# Editing an antibody Fv against excisionase

The site on excisionase poses a problem of mixed chemistry. Its loops present lysine, arginine and histidine, while neighbouring helices offer small side chains among charged ones. A binder has to accommodate those charges while fitting closely around them.

Target sequence: MEIITRISAAKAGLKRYYTGKPCKRGHDSERWVYNGHCVECTMETNRRIKAEIKQLMAEASLQQSS

Starting Fv: VH: QVQLQESGPGLVKPSETLSLTCTVSGGSISFGNYDWGWIRQPPGKGLEWIGSIFLSGSTRYNPSLKSRVTISVDTSKNQFSLKMNSMTAADTAVYYCARDLDEGPINDNGEDISAFEYWGQGTLVTVSS VL: QSALTQPPSVSGAPGQRVAISCTGSSANIGPLKNVHWYQQLPRTAPKLLIYGNSKRPSGVPDRFSGSQSGTSASLVITGLQPEDEADYFCQSWLDPNNPGVFGTGTKVTVL

This is the structural model for those sequences.
Amino acid sequence: MEIITRISAAKAGLKRYYTGKPCKRGHDSERWVYNGHCVECTMETNRRIKAEIKQLMAEASLQQSS
Amino acid sequence: QVQLQESGPGLVKPSETLSLTCTVSGGSISFGNYDWGWIRQPPGKGLEWIGSIFLSGSTRYNPSLKSRVTISVDTSKNQFSLKMNSMTAADTAVYYCARDLDEGPINDNGEDISAFEYWGQGTLVTVSS
Amino acid sequence: QSALTQPPSVSGAPGQRVAISCTGSSANIGPLKNVHWYQQLPRTAPKLLIYGNSKRPSGVPDRFSGSQSGTSASLVITGLQPEDEADYFCQSWLDPNNPGVFGTGTKVTVL
Repeated sequence: MEIITRISAAKAGLKRYYTGKPCKRGHDSERWVYNGHCVECTMETNRRIKAEIKQLMAEASLQQSS
Repeated sequence: QVQLQESGPGLVKPSETLSLTCTVSGGSISFGNYDWGWIRQPPGKGLEWIGSIFLSGSTRYNPSLKSRVTISVDTSKNQFSLKMNSMTAADTAVYYCARDLDEGPINDNGEDISAFEYWGQGTLVTVSS
Repeated sequence: QSALTQPPSVSGAPGQRVAISCTGSSANIGPLKNVHWYQQLPRTAPKLLIYGNSKRPSGVPDRFSGSQSGTSASLVITGLQPEDEADYFCQSWLDPNNPGVFGTGTKVTVL
């Protein structure tokens, strides 16, 4: 991944940029231009939320069938 | 505005485990890319960072405390928690929970800037036999 | 493992200027980076006063300023007011995986 600043990426119409440094959680990842968040951190959070929602829906189905 | 409040026992016996909870209100712990931290302050003394957690479950700990500290997050309750094993009199302190800055701000070297932006009121934990 | 060294106390009369130093105590700390300052009023939680060496959060008066050079940082309070009587702590983060250390703290007394 080529290093590009957030401002330069925004001027180029890109949605992501790369600092060349790990994020707070140690990911070697691009960041979203619009909020500066690490893309991999976003994916980890989404995976955790999706898993939690799936578990809650399964529990609700069991209670309704009882 | 986000608000943080510590809860847990004020008295712990030596060798026992401290368990504290920080309840977040005025905002969701799932919003943003904040780290959530625990800091302590012995009476009349300075501040010591204990550890921090991100929503994914990723944790960082003060190396001097790491062997006996566990931090966890519970999104369904909008809470994060501290467990510290093998308490001694030296662990008597006010314990604070706090929110780090959102991810995004970086220094000239491309490294994230971390600072504790919002703090709870603190809870005194006394370790006494 | 090294703490950041601050003077134990400084004092000034109302309207005066005071400065608080924050100095790295060992060669393996190196230059201070991203120095933050916290104000702690009596029996309250710390409040973020300065971050990233010199940036002020919203609501912090401009009479508080920070600077950093090499292994040292400084918090300056101009126009000292009675409500500024508090403890002040610096903090420096060394890298993302080692969140750094807090300073030893400085009590500011308004005469």

All structures and binding outcomes here come from computer prediction, not experiment. Residues are numbered sequentially along each chain. Binder residues are marked VH or VL, and unmarked residues belong to the target.

At the start, VH D35 and VH E103 form salt bridges with R25, VH D100 with K24, and VH D112 with R31. CDR-H2 reaches the helical residues C41, E44, T45 and R48.

## F to L at VH position 54

F to L at VH position 54: a far worse binder, by prediction. In CDR-H2, VH F54 packs against R25 and C41. The mutant cannot be placed reliably on the target, so its contacts are unknown. Leucine may lack the broad, flat face that suits an arginine neighbour.

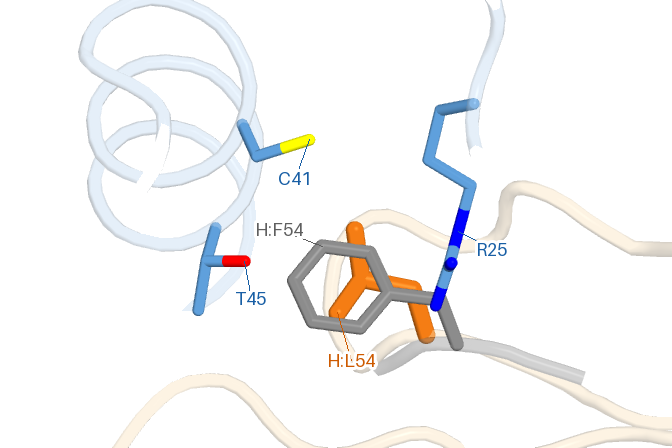
F to L at VH position 54 near R25, C41 and T45, with the old side chain gray, the new one orange and target residues blue. Here and below, any dashes link polar atoms that lie close in one sampled model; the discussion ignores those that don't recur across predictions.

## G to E, D to S and S to Q at VH positions 110, 112 and 114

For these three CDR-H3 edits together, the computed verdict is detrimental. VH G110 originally grazes T19 and K21, and VH S114 grazes K24. VH D112 pairs with R31, rests against K24 and hydrogen-bonds to its backbone. The mutant has no dependable pose. Losing the salt bridge could matter, but no single edit can be blamed.

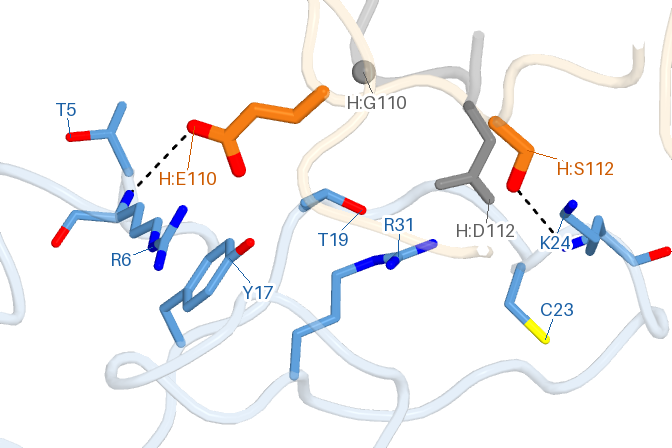
D to S at VH position 112 and G to E at VH position 110, with Y17, T19, K24 and R31.

## I to P at VH position 106

With proline here, predicted binding is likely equal to that of the best design so far. VH I106 only brushes T19 and R31, whereas proline packs against R31. Contacts appear elsewhere with K24 and R6, but others with H37 and C38 loosen. The changes may cancel, and isoleucine stays.

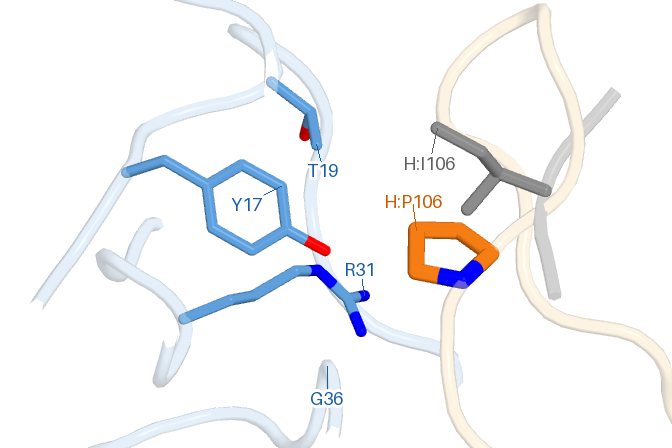
I to P at VH position 106, with T19 and R31.

## E to L at VH position 103

This edit is predicted to be detrimental to binding. Besides pairing with R25, VH E103 lies against H37 and C38 and hydrogen-bonds to the C38 backbone. The mutant's placement is uncertain, but a leucine side chain can make neither polar interaction, which may explain the loss.

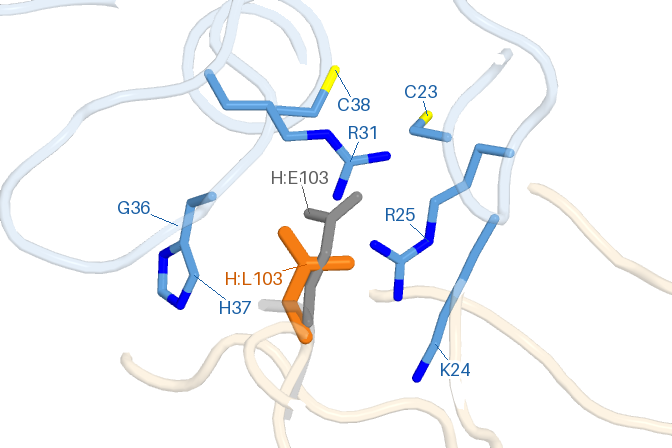
E to L at VH position 103, overlaid on the earlier pose, with R25, H37 and C38.

## L to F at VH position 55

L to F at VH position 55: a worse binder in the model. VH L55 sits against T45, and its backbone hydrogen-bonds to R48. No reliable pose emerges for the mutant. A rigid ring may be too bulky against this helix.

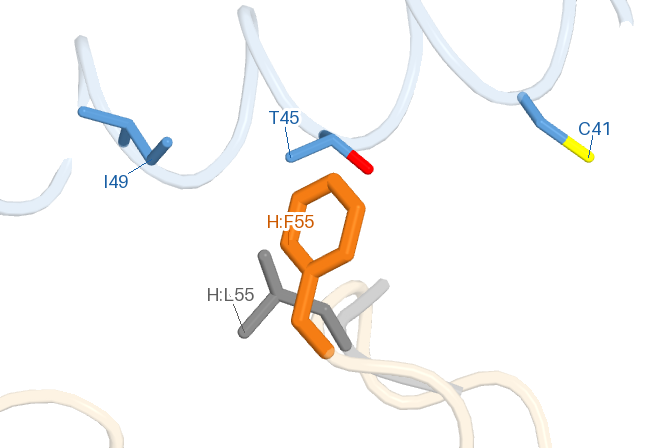
L to F at VH position 55, overlaid on the earlier pose, with C41, T45 and I49.

## F to Y at VH position 54

The tyrosine mutant's predicted verdict is detrimental. It keeps the ring that meets R25 and C41, yet its position on the target is unresolved. Taken with leucine, this suggests a spot that suits an aromatic ring but poorly accommodates an added hydroxyl.

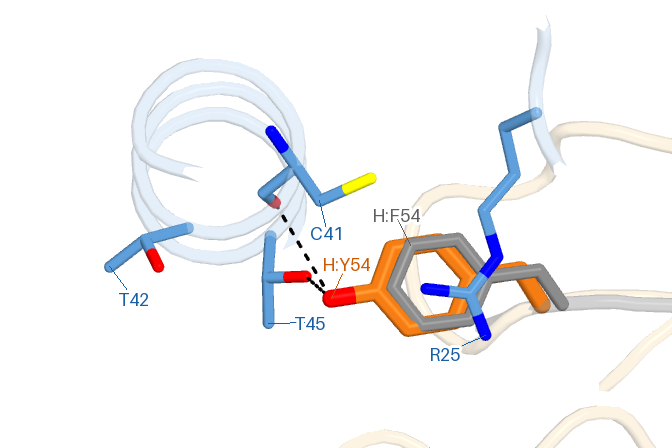
F to Y at VH position 54, with R25, C41, T42 and T45.

## S to G at VH position 58

Modelled binding with glycine is likely far worse than that of the best design so far. VH S58 makes only glancing contact with R25, and the mutant has no trustworthy pose. So little contact does not explain so large a loss. Glycine may make CDR-H2 too flexible.

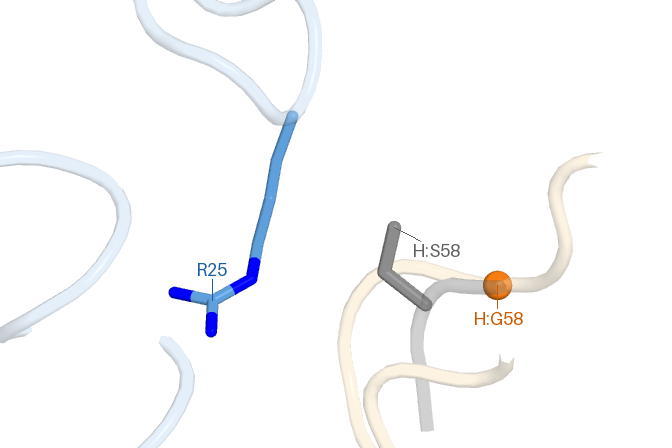
S to G at VH position 58, with R25.

## S to T at VH position 58

Threonine is expected to be neutral for binding. Its extra methyl turns the light touch on R25 into packing, apparently too little to matter. Serine is retained.

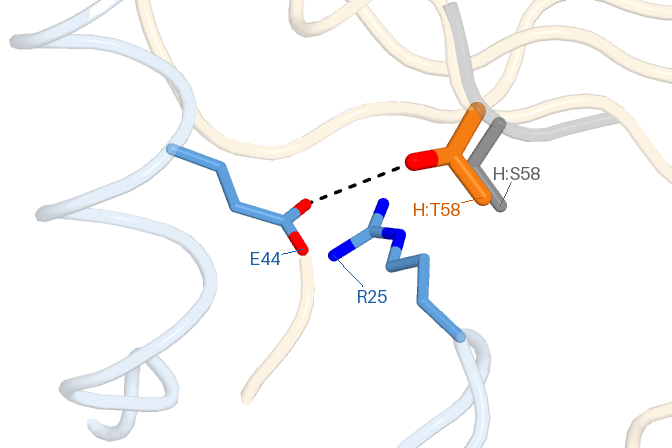
S to T at VH position 58, with R25 and E44.

## E to R at VH position 103

E to R at VH position 103: a worse predicted binder. The model cannot settle on a pose. Arginine brings a longer, positive side chain to where glutamate meets R25, H37 and C38, so repulsion and crowding are both plausible.

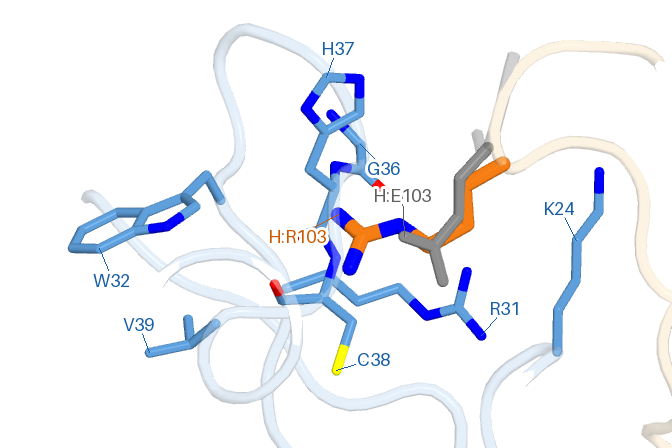
E to R at VH position 103, overlaid on the earlier pose, with K24, R31, H37 and C38.

## E to Q at VH position 103

For glutamine, the computed verdict is beneficial. The R25 salt bridge goes, but the packing on H37 and C38 and the hydrogen bond to the C38 backbone remain. Elsewhere, VH D35 gains a salt bridge with K24, and the VH G110 backbone bonds to T19.

Considered alongside leucine and arginine, this suggests that the position needs glutamate's size and polarity more than its charge. This mutant becomes the best design so far.

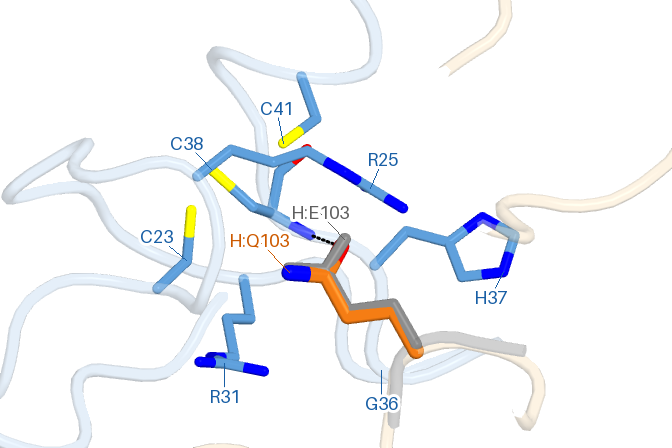
E to Q at VH position 103, with R25, H37 and C38.

## N to F at VH position 33

With this CDR-H1 edit, predicted binding is likely better than that of the best design so far. VH N33 hydrogen-bonds to R25 and rests on H37. Phenylalanine gives up that bonding but spreads across H37, C41 and T42, while VH D35 loses its link to K24. The broader packing probably outweighs the polar losses, and the edit is carried forward.

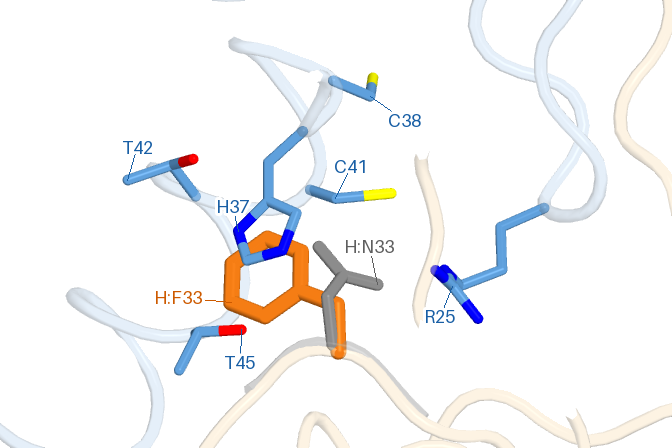
N to F at VH position 33, with R25, H37, C41 and T42.

## Y to H, S to I and P to V at VH positions 34, 58 and 105

Together, these edits are predicted to be beneficial for binding. VH position 34 goes from no stable contact to brushing R25, and VH position 105 has no lasting contact before or after. VH S58 by now packs on R25, and isoleucine extends that contact to E44.

Around them, VH R60 bonds to the K24 backbone, VH I106 meets R6, and the VH G110 backbone switches from T19 to Y17. Packing is lost between VH F54 and C41 and between VH E111 and K21. Isoleucine's reach may help, but its contribution is not isolated. All three edits are kept.

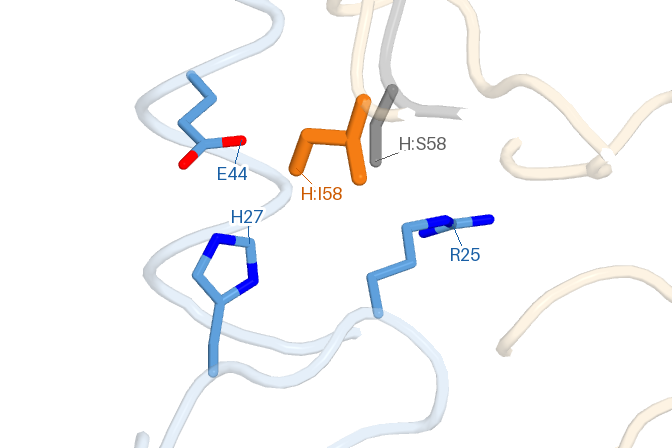
S to I at VH position 58, with R25, H27 and E44.

## G to I at VH position 110

G to I at VH position 110: a far worse binder, as modelled. The glycine backbone hydrogen-bonds to Y17, and the mutant cannot be positioned with confidence. A branched side chain may block that approach or disfavor the loop's shape. The earlier glutamate mutant fits this reading, though it carries other edits.

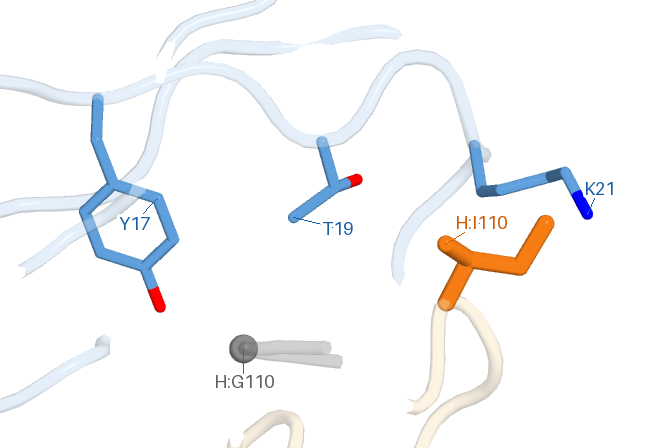
G to I at VH position 110, overlaid on the earlier pose, with Y17, T19 and K21.

## S to M at VH position 30

The methionine mutant's predicted verdict is inconsequential. VH S30 has no stable target contact, whereas methionine lies against R48, I49 and E52. Further contacts form with T45 and R48, although the VH S56 backbone loses its bond to R48. The added contacts bring no clear gain, so serine stays.

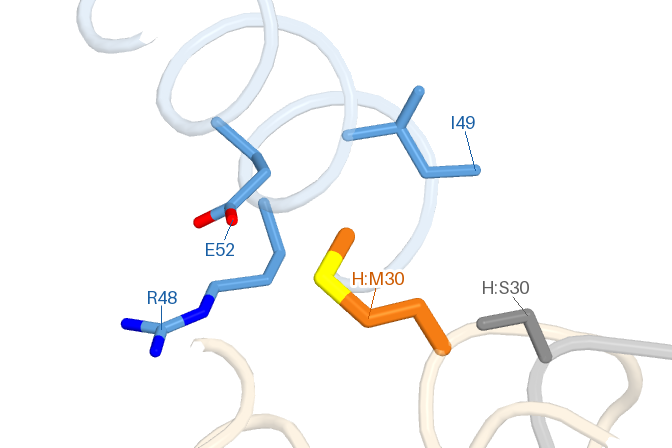
S to M at VH position 30, with R48, I49 and E52.

## F to L, D to L and D to P at VH positions 33, 35 and 102

With all three edits, computed binding is likely far worse than that of the best design so far. They remove the ring covering H37, C41 and T42, the VH D35 salt bridge to R25, and the VH D102 hydrogen bond to H37. No credible pose results, and the individual costs cannot be separated.

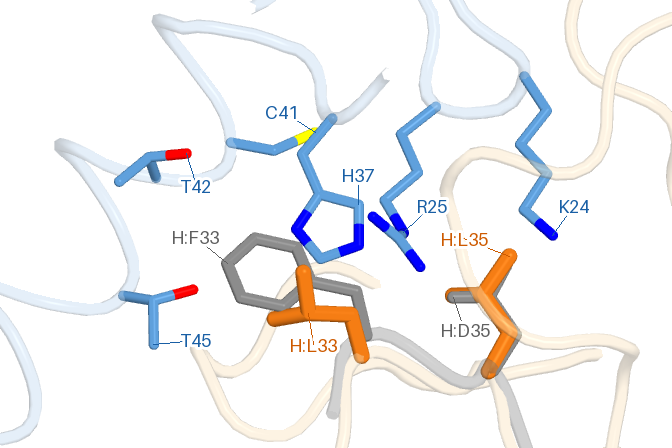
F to L at VH position 33 and D to L at VH position 35, overlaid on the earlier pose, with R25, H37, C41 and T42.

## The resulting design

The best design overall carries VH F33, H34, I58, Q103 and V105. It is predicted to bind far better than the start, with moderate confidence in the modelled interface.

Final Fv: VH: QVQLQESGPGLVKPSETLSLTCTVSGGSISFGFHDWGWIRQPPGKGLEWIGSIFLSGITRYNPSLKSRVTISVDTSKNQFSLKMNSMTAADTAVYYCARDLDQGVINDNGEDISAFEYWGQGTLVTVSS VL: QSALTQPPSVSGAPGQRVAISCTGSSANIGPLKNVHWYQQLPRTAPKLLIYGNSKRPSGVPDRFSGSQSGTSASLVITGLQPEDEADYFCQSWLDPNNPGVFGTGTKVTVL

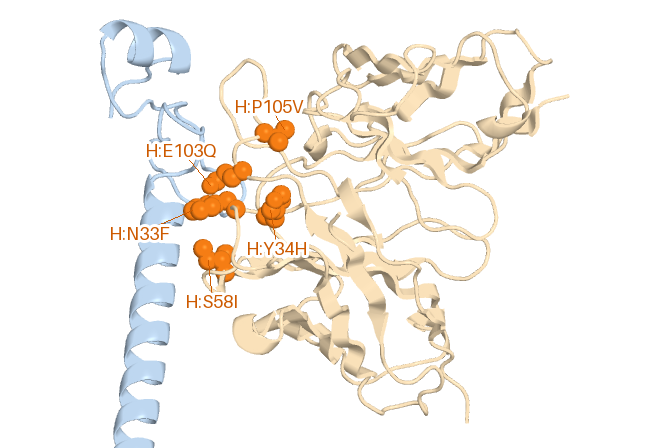
The whole complex, with the target pale blue, the binder pale orange and side chains that differ from the start as orange spheres.

## What this target wants

The predictions favor a VH-led interface centred on K24, R25 and H37. Acidic VH D35, D100 and D112 pair with R25, K24 and R31 respectively. At VH position 103, neutral glutamine is preferred, hydrogen-bonding to R25 and the C38 backbone in the final model. VL contributes little beyond placing VL K33 near the like-charged K21.

Around this polar core, the models favor phenylalanine at VH positions 33 and 54, leucine at VH position 55 and glycine at VH position 110. Isoleucine at VH position 58 fits against R25 and E44, though it is supported only in combination.

They argue against leucine or arginine at VH position 103, leucine or tyrosine at 54, phenylalanine at 55, glycine at 58 and isoleucine at 110. Extra contact alone, as at VH position 30, does not ensure better predicted binding.